# Nanobody variants against a Streptomyces crystallin-domain protein

The target was a beta/gamma crystallin 'Greek key' domain-containing protein from Streptomyces: MRIRRTLRTAITSTVMTGVFVLGTGVASASSFLSWEGPQNTGRAKEVFACGCNNIDPNFRAAYRFKHTGQDATMYNQDNCQGQSHFTFHGSQESRDPFGWRSVFFHC

The starting nanobody, numbered sequentially rather than by an antibody scheme, was: EVQLVESGGGVVQPGGSLRLSCAASGFTISDYSMSWVRQAPGKGPEWVSWINGSDGKPFYADSVKGRFTISRDNSKNTLYLQMNSLRPEDTALYYCARDTGRPGPRGYDYSSQGTLVTVSS

All structures here were predicted, and every change in binding was computed from them rather than measured.

## CDR2 and CDR3 against the target's loops

N52G removed the side chain of binder Asn52, which grazed target Asn58. The variant was predicted to bind worse than the starting design, which remained the baseline. It could not be placed reliably on the target. Glycine may have cost a polar contact or loosened the CDR2 loop.

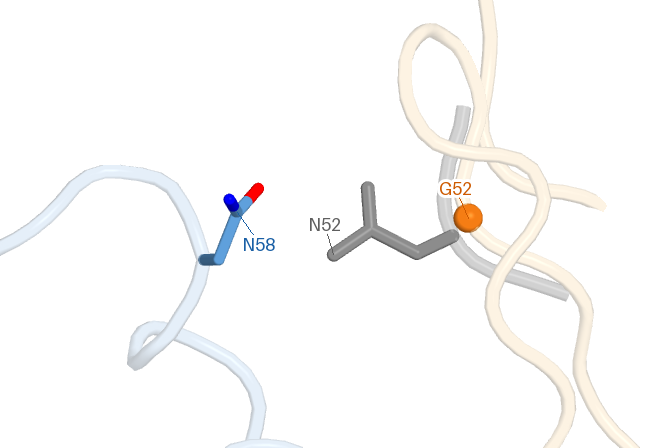
N52G near target Asn58, with the old side chain in gray, the new residue in orange and target residues in blue. In every panel, a dashed line is a polar contact in that particular model; only those that persist from model to model count as bonds in the text.

P103W put a large indole in place of binder Pro103, which rested against target Trp100. Predicted binding hardly moved, and the swap was dropped. The new tryptophan lay against target Asn76 and His85 instead, perhaps trading one patch of packing for another of similar worth.

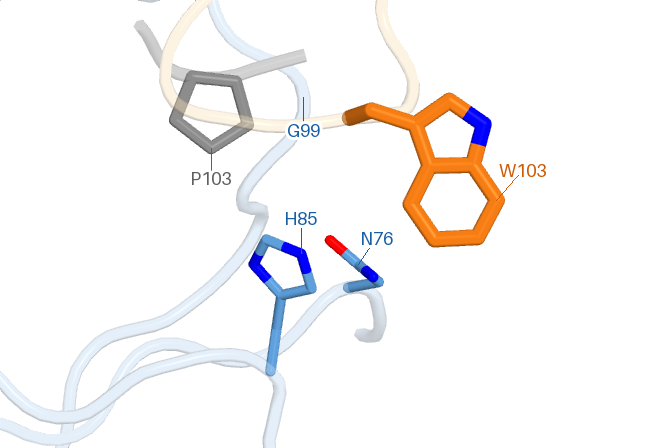
P103W with target Asn76, His85 and Gly99.

G107H added an imidazole at binder Gly107, which had no consistent contact with the target. This variant was predicted to bind better and became the baseline. The histidine packed against target Asp96. A polar ring suits an acidic neighbor, and it may have helped by giving CDR3 another place to rest.

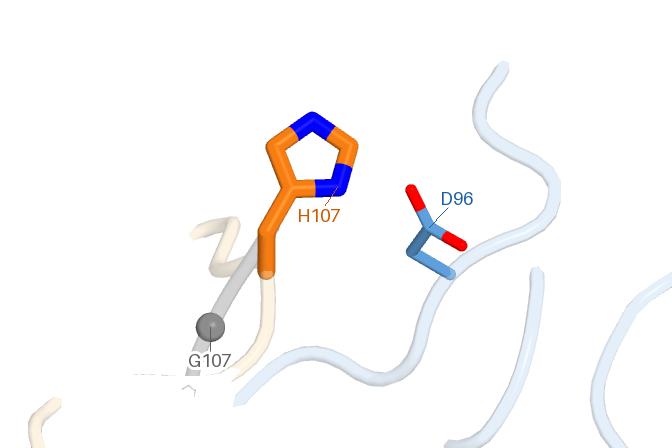
G107H beside target Asp96.

R106L replaced binder Arg106, which had no regular partner on the target, with an uncharged leucine. The variant was predicted to bind about as well as the baseline and was not kept. Leucine found no partner either, although binder His107 gained packing against target Pro97. The positive charge appeared to matter little at this stage.

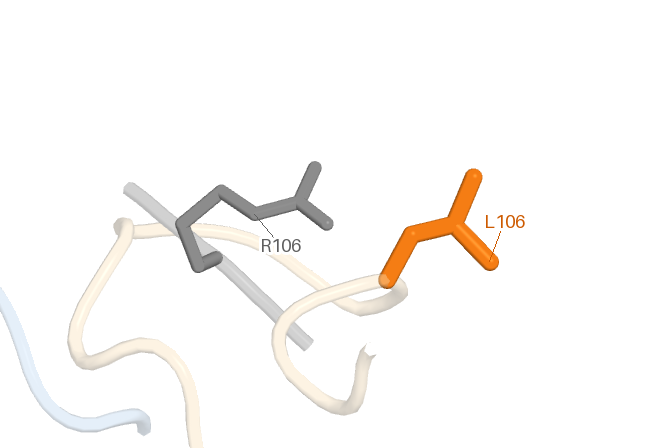
R106L, with no target residue close enough to be drawn.

N52V placed a branched hydrocarbon at binder Asn52, which in this baseline hydrogen-bonded to target Asn58. Predicted binding was far worse, so asparagine stayed. No dependable bound arrangement emerged. Valine is close to asparagine in size but has no side-chain donor or acceptor, which, together with the glycine result, suggested a need for hydrogen bonding here.

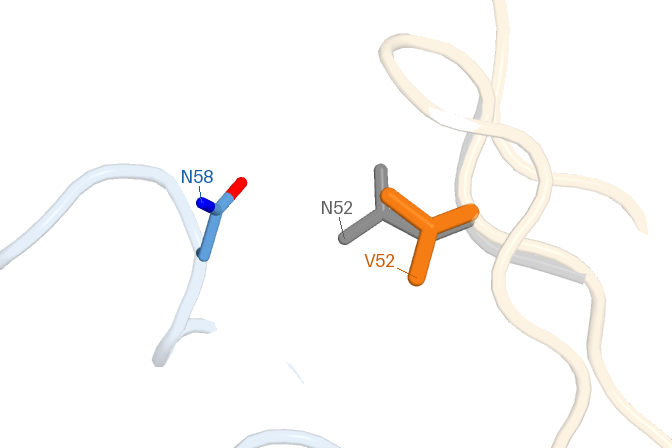
N52V next to target Asn58.

R102Q exchanged binder Arg102, in only glancing contact with target Gly99, for a neutral amide. The prediction was essentially unchanged, and the baseline stood. Glutamine brushed the same glycine, while binder His107 again picked up target Pro97. Neither side chain seemed to contribute much from this marginal position.

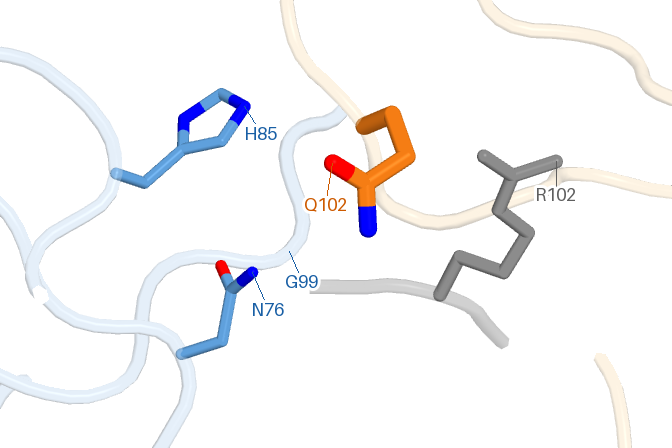
R102Q with target Asn76, His85 and Gly99.

## CDR2 and its neighboring strand

F59L removed the aromatic ring of binder Phe59, which lay across target Glu36, Gly37, Thr41 and Gly42. The variant was predicted to bind far worse and was discarded. Its position on the target was uncertain. Glycines leave a loop's backbone exposed, and a flat ring probably covered that surface in a way that branched leucine could not, despite also being hydrophobic.

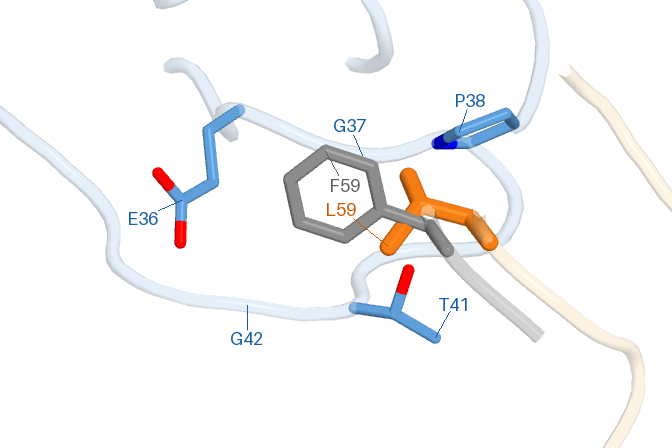
F59L against target Glu36, Gly37, Pro38, Thr41 and Gly42.

D55N neutralized binder Asp55, which lightly touched target Asn58. With this swap the nanobody was predicted to bind better, and it joined G107H in the baseline. Asparagine made the same faint contact, so the contacts did not explain the gain. One possibility was that losing a negative charge eased the approach to a site containing target Glu36 and Asp96.

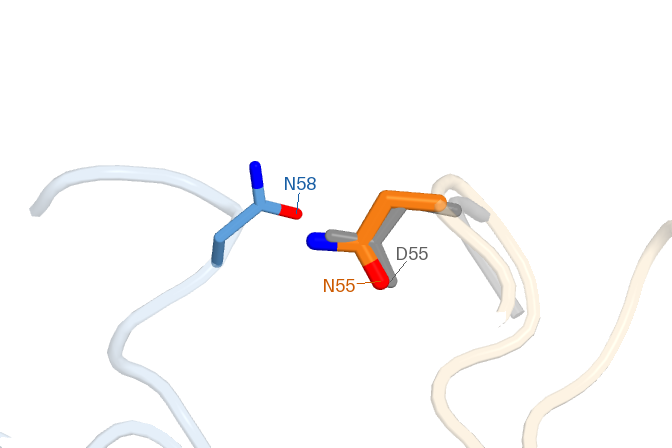
D55N near target Asn58.

P58T changed binder Pro58, which made no persistent target contact. Threonine gave worse predicted binding, and proline was retained. The new residue did not engage the target either, so any cause was probably indirect. Proline may have steadied its binder neighbors, Phe59 and Lys57, the latter salt-bridged to target Glu36 in the starting design.

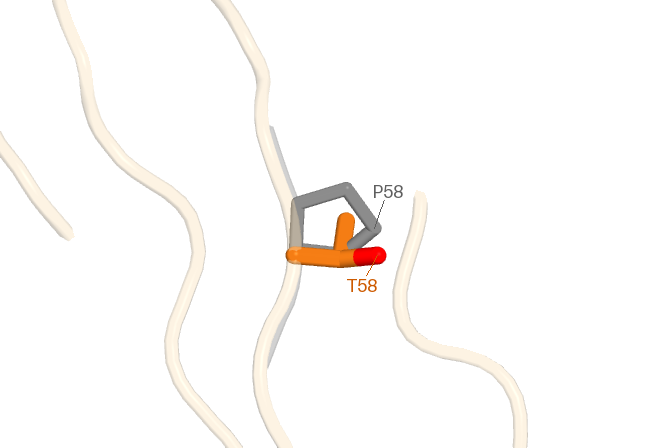
P58T, with no target residue near enough to be shown.

## Around target Asn58 and Gly99

N55D/R102Y/H107G restored two starting residues and introduced a tyrosine. In the baseline, binder Asn55 grazed target Asn58, binder Arg102 skimmed target Pro97, Phe98 and Gly99, and binder His107 no longer held a consistent contact. The combination was predicted to bind worse and was set aside. Contacts at all three positions stayed much the same and offered no explanation. Undoing two favorable swaps was a plausible cause, but the tyrosine's effect could not be separated from theirs.

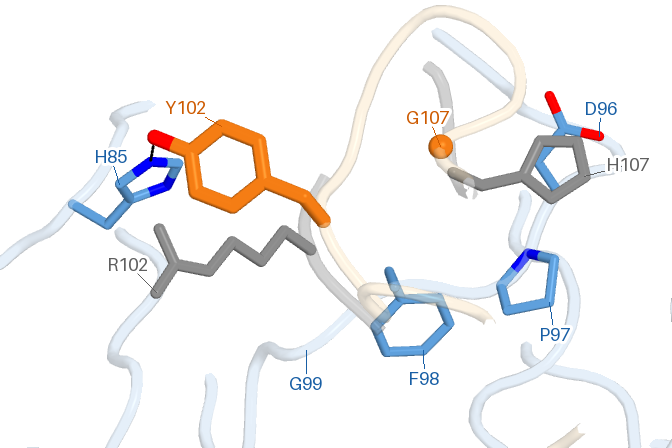
R102Y and H107G with target His85, Asp96, Pro97, Phe98 and Gly99.

N52M/F59W/G101L enlarged three interface residues. Binder Asn52 had hydrogen-bonded to target Asn58, binder Phe59 had covered target Glu36, Gly37, Thr41 and Gly42, and binder Gly101 had shared a backbone hydrogen bond with target Gly99. The variant was predicted to bind far worse, leaving the baseline in place. No trustworthy complex was obtained. Losing the polar group at position 52 or crowding either of the other sites could have been responsible, and no single swap could be blamed.

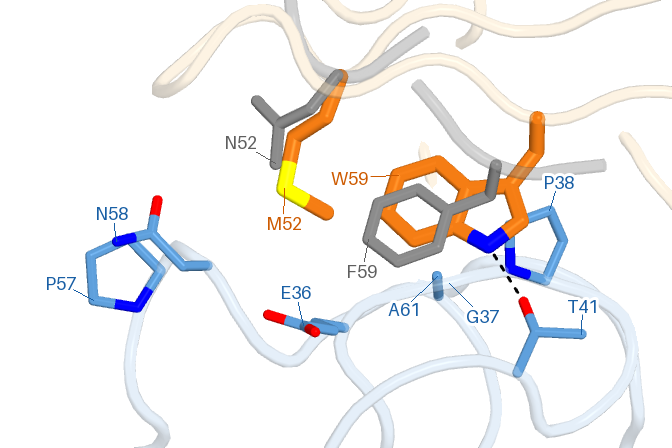
F59W and N52M with target Glu36, Gly37, Pro38, Thr41, Pro57, Asn58 and Ala61.

N52R/T100S/R102G also altered both binder loops. Asn52 had its hydrogen bond to target Asn58, binder Thr100 had no regular partner, and binder Arg102 only skimmed target Pro97 through Gly99. This variant was predicted to bind better, and all three swaps were carried forward.

Binder Arg52 hydrogen-bonded to the backbones of target Glu36 and Asn58 and packed against the latter. Binder Ser100 made no lasting contact, and Gly102 just reached target Gly99. Arginine is long and rich in donors that suit backbone carbonyls, which fitted the poor results with glycine, valine and methionine at position 52. It was a plausible source of the gain, though it was never tested alone.

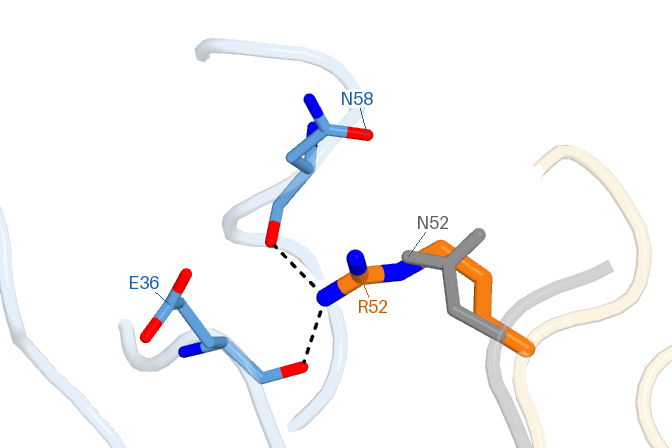
N52R with target Glu36 and Asn58.

## The CDR3 tip and the base of CDR2

P103A/G104Y/P105Y rebuilt the tip of the binder's CDR3. Pro103 had packed against target Asn76, the backbone of binder Gly104 had hydrogen-bonded to target Asn76 and Gly99, and binder Pro105 had rested on target Trp100. The rebuilt loop was predicted to bind worse and was not adopted. Binder Ala103 met target His85, binder Tyr104 lay against target His85 and Trp100, and binder Tyr105 only grazed target Pro97. The new aromatic packing apparently did not make up for the lost backbone bonds and proline rigidity.

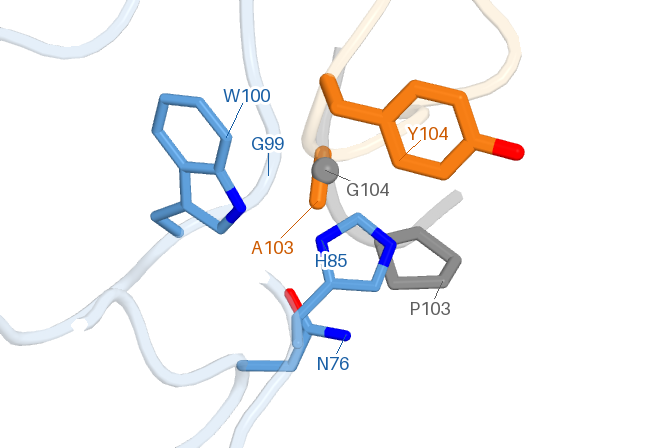
P103A and G104Y with target Asn76, His85, Gly99 and Trp100.

W50R put a charged chain in place of binder Trp50, which sat against target Pro38, Ala61 and Pro97. Predicted binding fell sharply, and tryptophan stayed. The variant had no reliable placement on the target. Proline rings and an alanine methyl offer a nonpolar surface that suits a broad indole. Arginine probably covered it poorly and brought in a charge that was costly to bury.

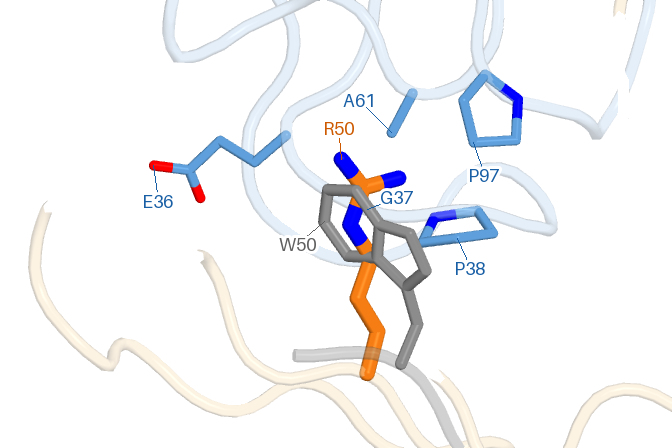
W50R among target Glu36, Gly37, Pro38, Ala61 and Pro97.

## CDR3 near target His85 and Trp100

G104P constrained binder Gly104, whose backbone hydrogen-bonded to target Asn76 and Gly99. The nanobody was predicted to bind worse with proline, so the baseline held. The ring packed against target Phe98 and Trp100, but the hydrogen bonds were gone. Proline lacks a backbone NH and cannot adopt many of glycine's conformations, and either limitation could have broken the pairing.

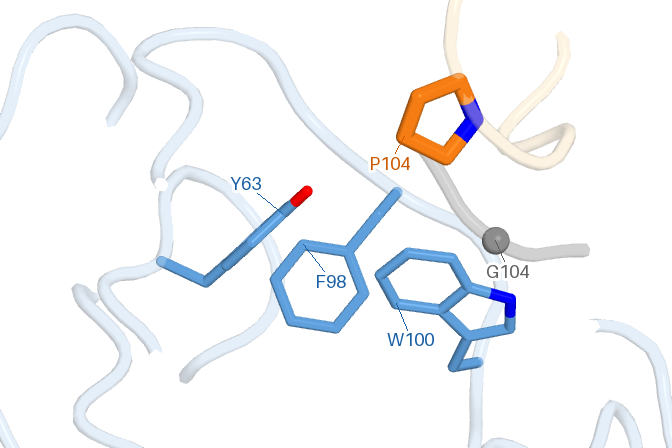
G104P with target Tyr63, Phe98 and Trp100.

G101V added a branched side chain at binder Gly101, which by then had no consistent target contact. The variant was predicted to bind better and became the baseline. Valine made no consistent contact either, leaving the gain without a direct explanation. It may have narrowed the range of CDR3 shapes toward one that fitted the target.

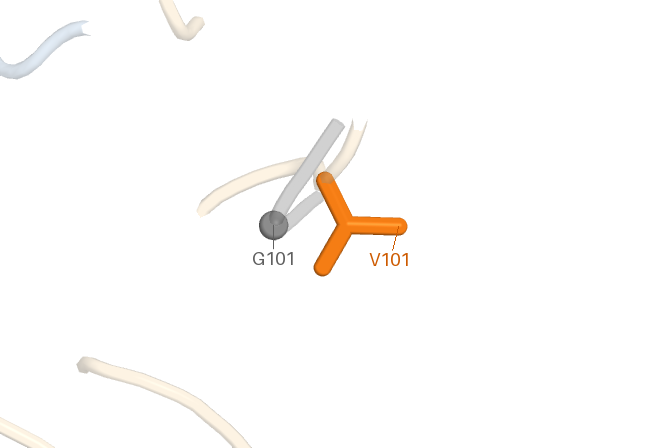
G101V, with no target residue within drawing distance.

P103M substituted a flexible chain for binder Pro103, which now packed against target Asn76 and His85. Worse binding was predicted, and the swap was rejected. Methionine touched the same residues, so the contacts gave no clear reason. Bulk alone seemed unlikely, since tryptophan had been tolerated in an earlier baseline, but ordering a flexible side chain may have carried a cost.

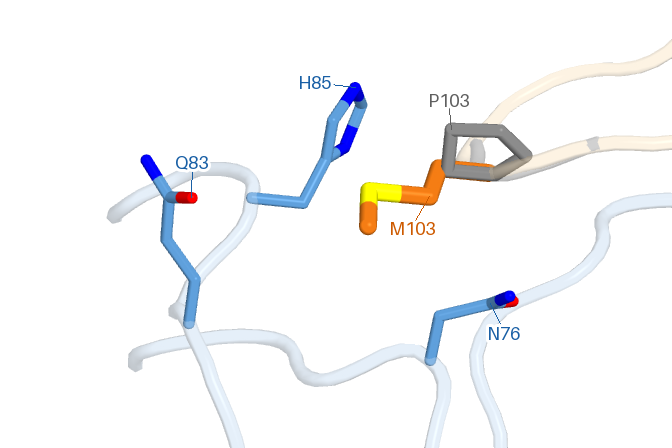
P103M with target Asn76, Gln83 and His85.

G104W placed an indole at binder Gly104, whose backbone paired with that of target Gly99. This variant was predicted to bind worse, and glycine was kept. The tryptophan hydrogen-bonded to target His85 and packed against it, Phe86 and Trp100. The backbone bond to target Gly99 passed to binder Pro103, binder Pro105 reached target Ser94, and binder Arg106 lost its packing against target Phe98. As with tyrosine and proline here, added side-chain contact seemed to come at the price of the loop's preferred backbone fit.

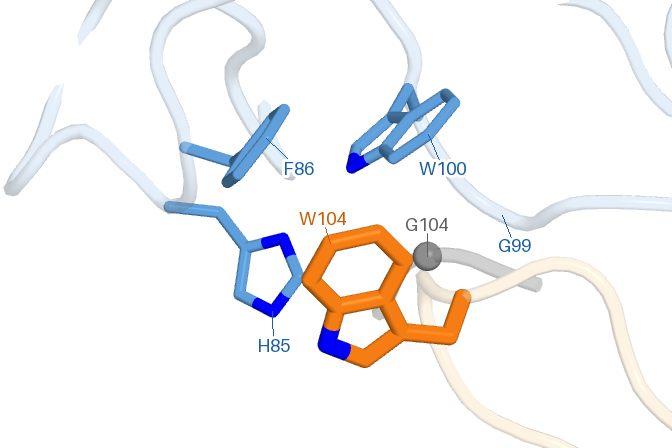
G104W with target His85, Phe86, Gly99 and Trp100.

P103A trimmed binder Pro103, still against target Asn76 and His85, to a methyl side chain. The variant was predicted to bind about equally well, and the baseline was unchanged. Alanine kept both contacts, suggesting that the proline ring was dispensable. That pointed to positions 104 and 105 as the likelier source of the loss in P103A/G104Y/P105Y.

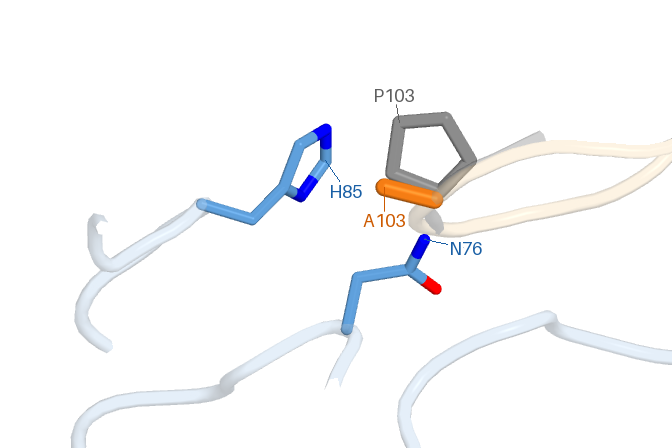
P103A beside target Asn76 and His85.

## The whole interface

The best design carried N52R/D55N/T100S/G101V/R102G/G107H. It was predicted to bind far better than the starting nanobody, and its interface was modelled with confidence.

Its sequence was: EVQLVESGGGVVQPGGSLRLSCAASGFTISDYSMSWVRQAPGKGPEWVSWIRGSNGKPFYADSVKGRFTISRDNSKNTLYLQMNSLRPEDTALYYCARDSVGPGPRHYDYSSQGTLVTVSS

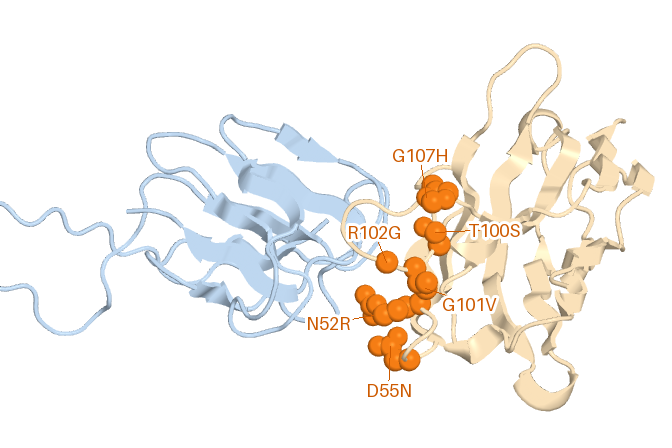
The whole final complex, with the target in pale blue, the binder in pale orange and side chains that differ from the start as orange spheres.

The predictions favored a binder with aromatic rings over the target's glycine- and proline-rich loops. Binder Trp50 covered target Gly37, Pro38, Ala61 and Pro97, while binder Phe59 covered target Glu36, Gly37, Thr41 and Gly42. Beside them, binder Trp47 packed against target Pro38, Gln39 and Thr41, and binder Lys57 formed a salt bridge with target Glu36, though neither was varied. Binder position 52 appeared to need a hydrogen-bonding side chain, with arginine reaching the target backbone in the best combination. Nearby on the binder, asparagine was preferred to aspartate at 55, and proline to threonine at 58.

In CDR3, the predictions favored backbone fit over added bulk. Binder Gly104 and Arg106 paired with the backbones of target Gly99 and Pro97, respectively, and binder Pro105 rested on target Trp100. Valine at 101 and histidine at 107 each improved predicted binding, possibly through loop shape, as neither held a steady contact in the best design. Position 103 accepted alanine or tryptophan but fared worse with methionine. The changes to avoid, by these predictions, were giving up the aromatic ring at binder position 50 or 59, removing hydrogen-bonding ability at 52, and replacing the glycine at 104.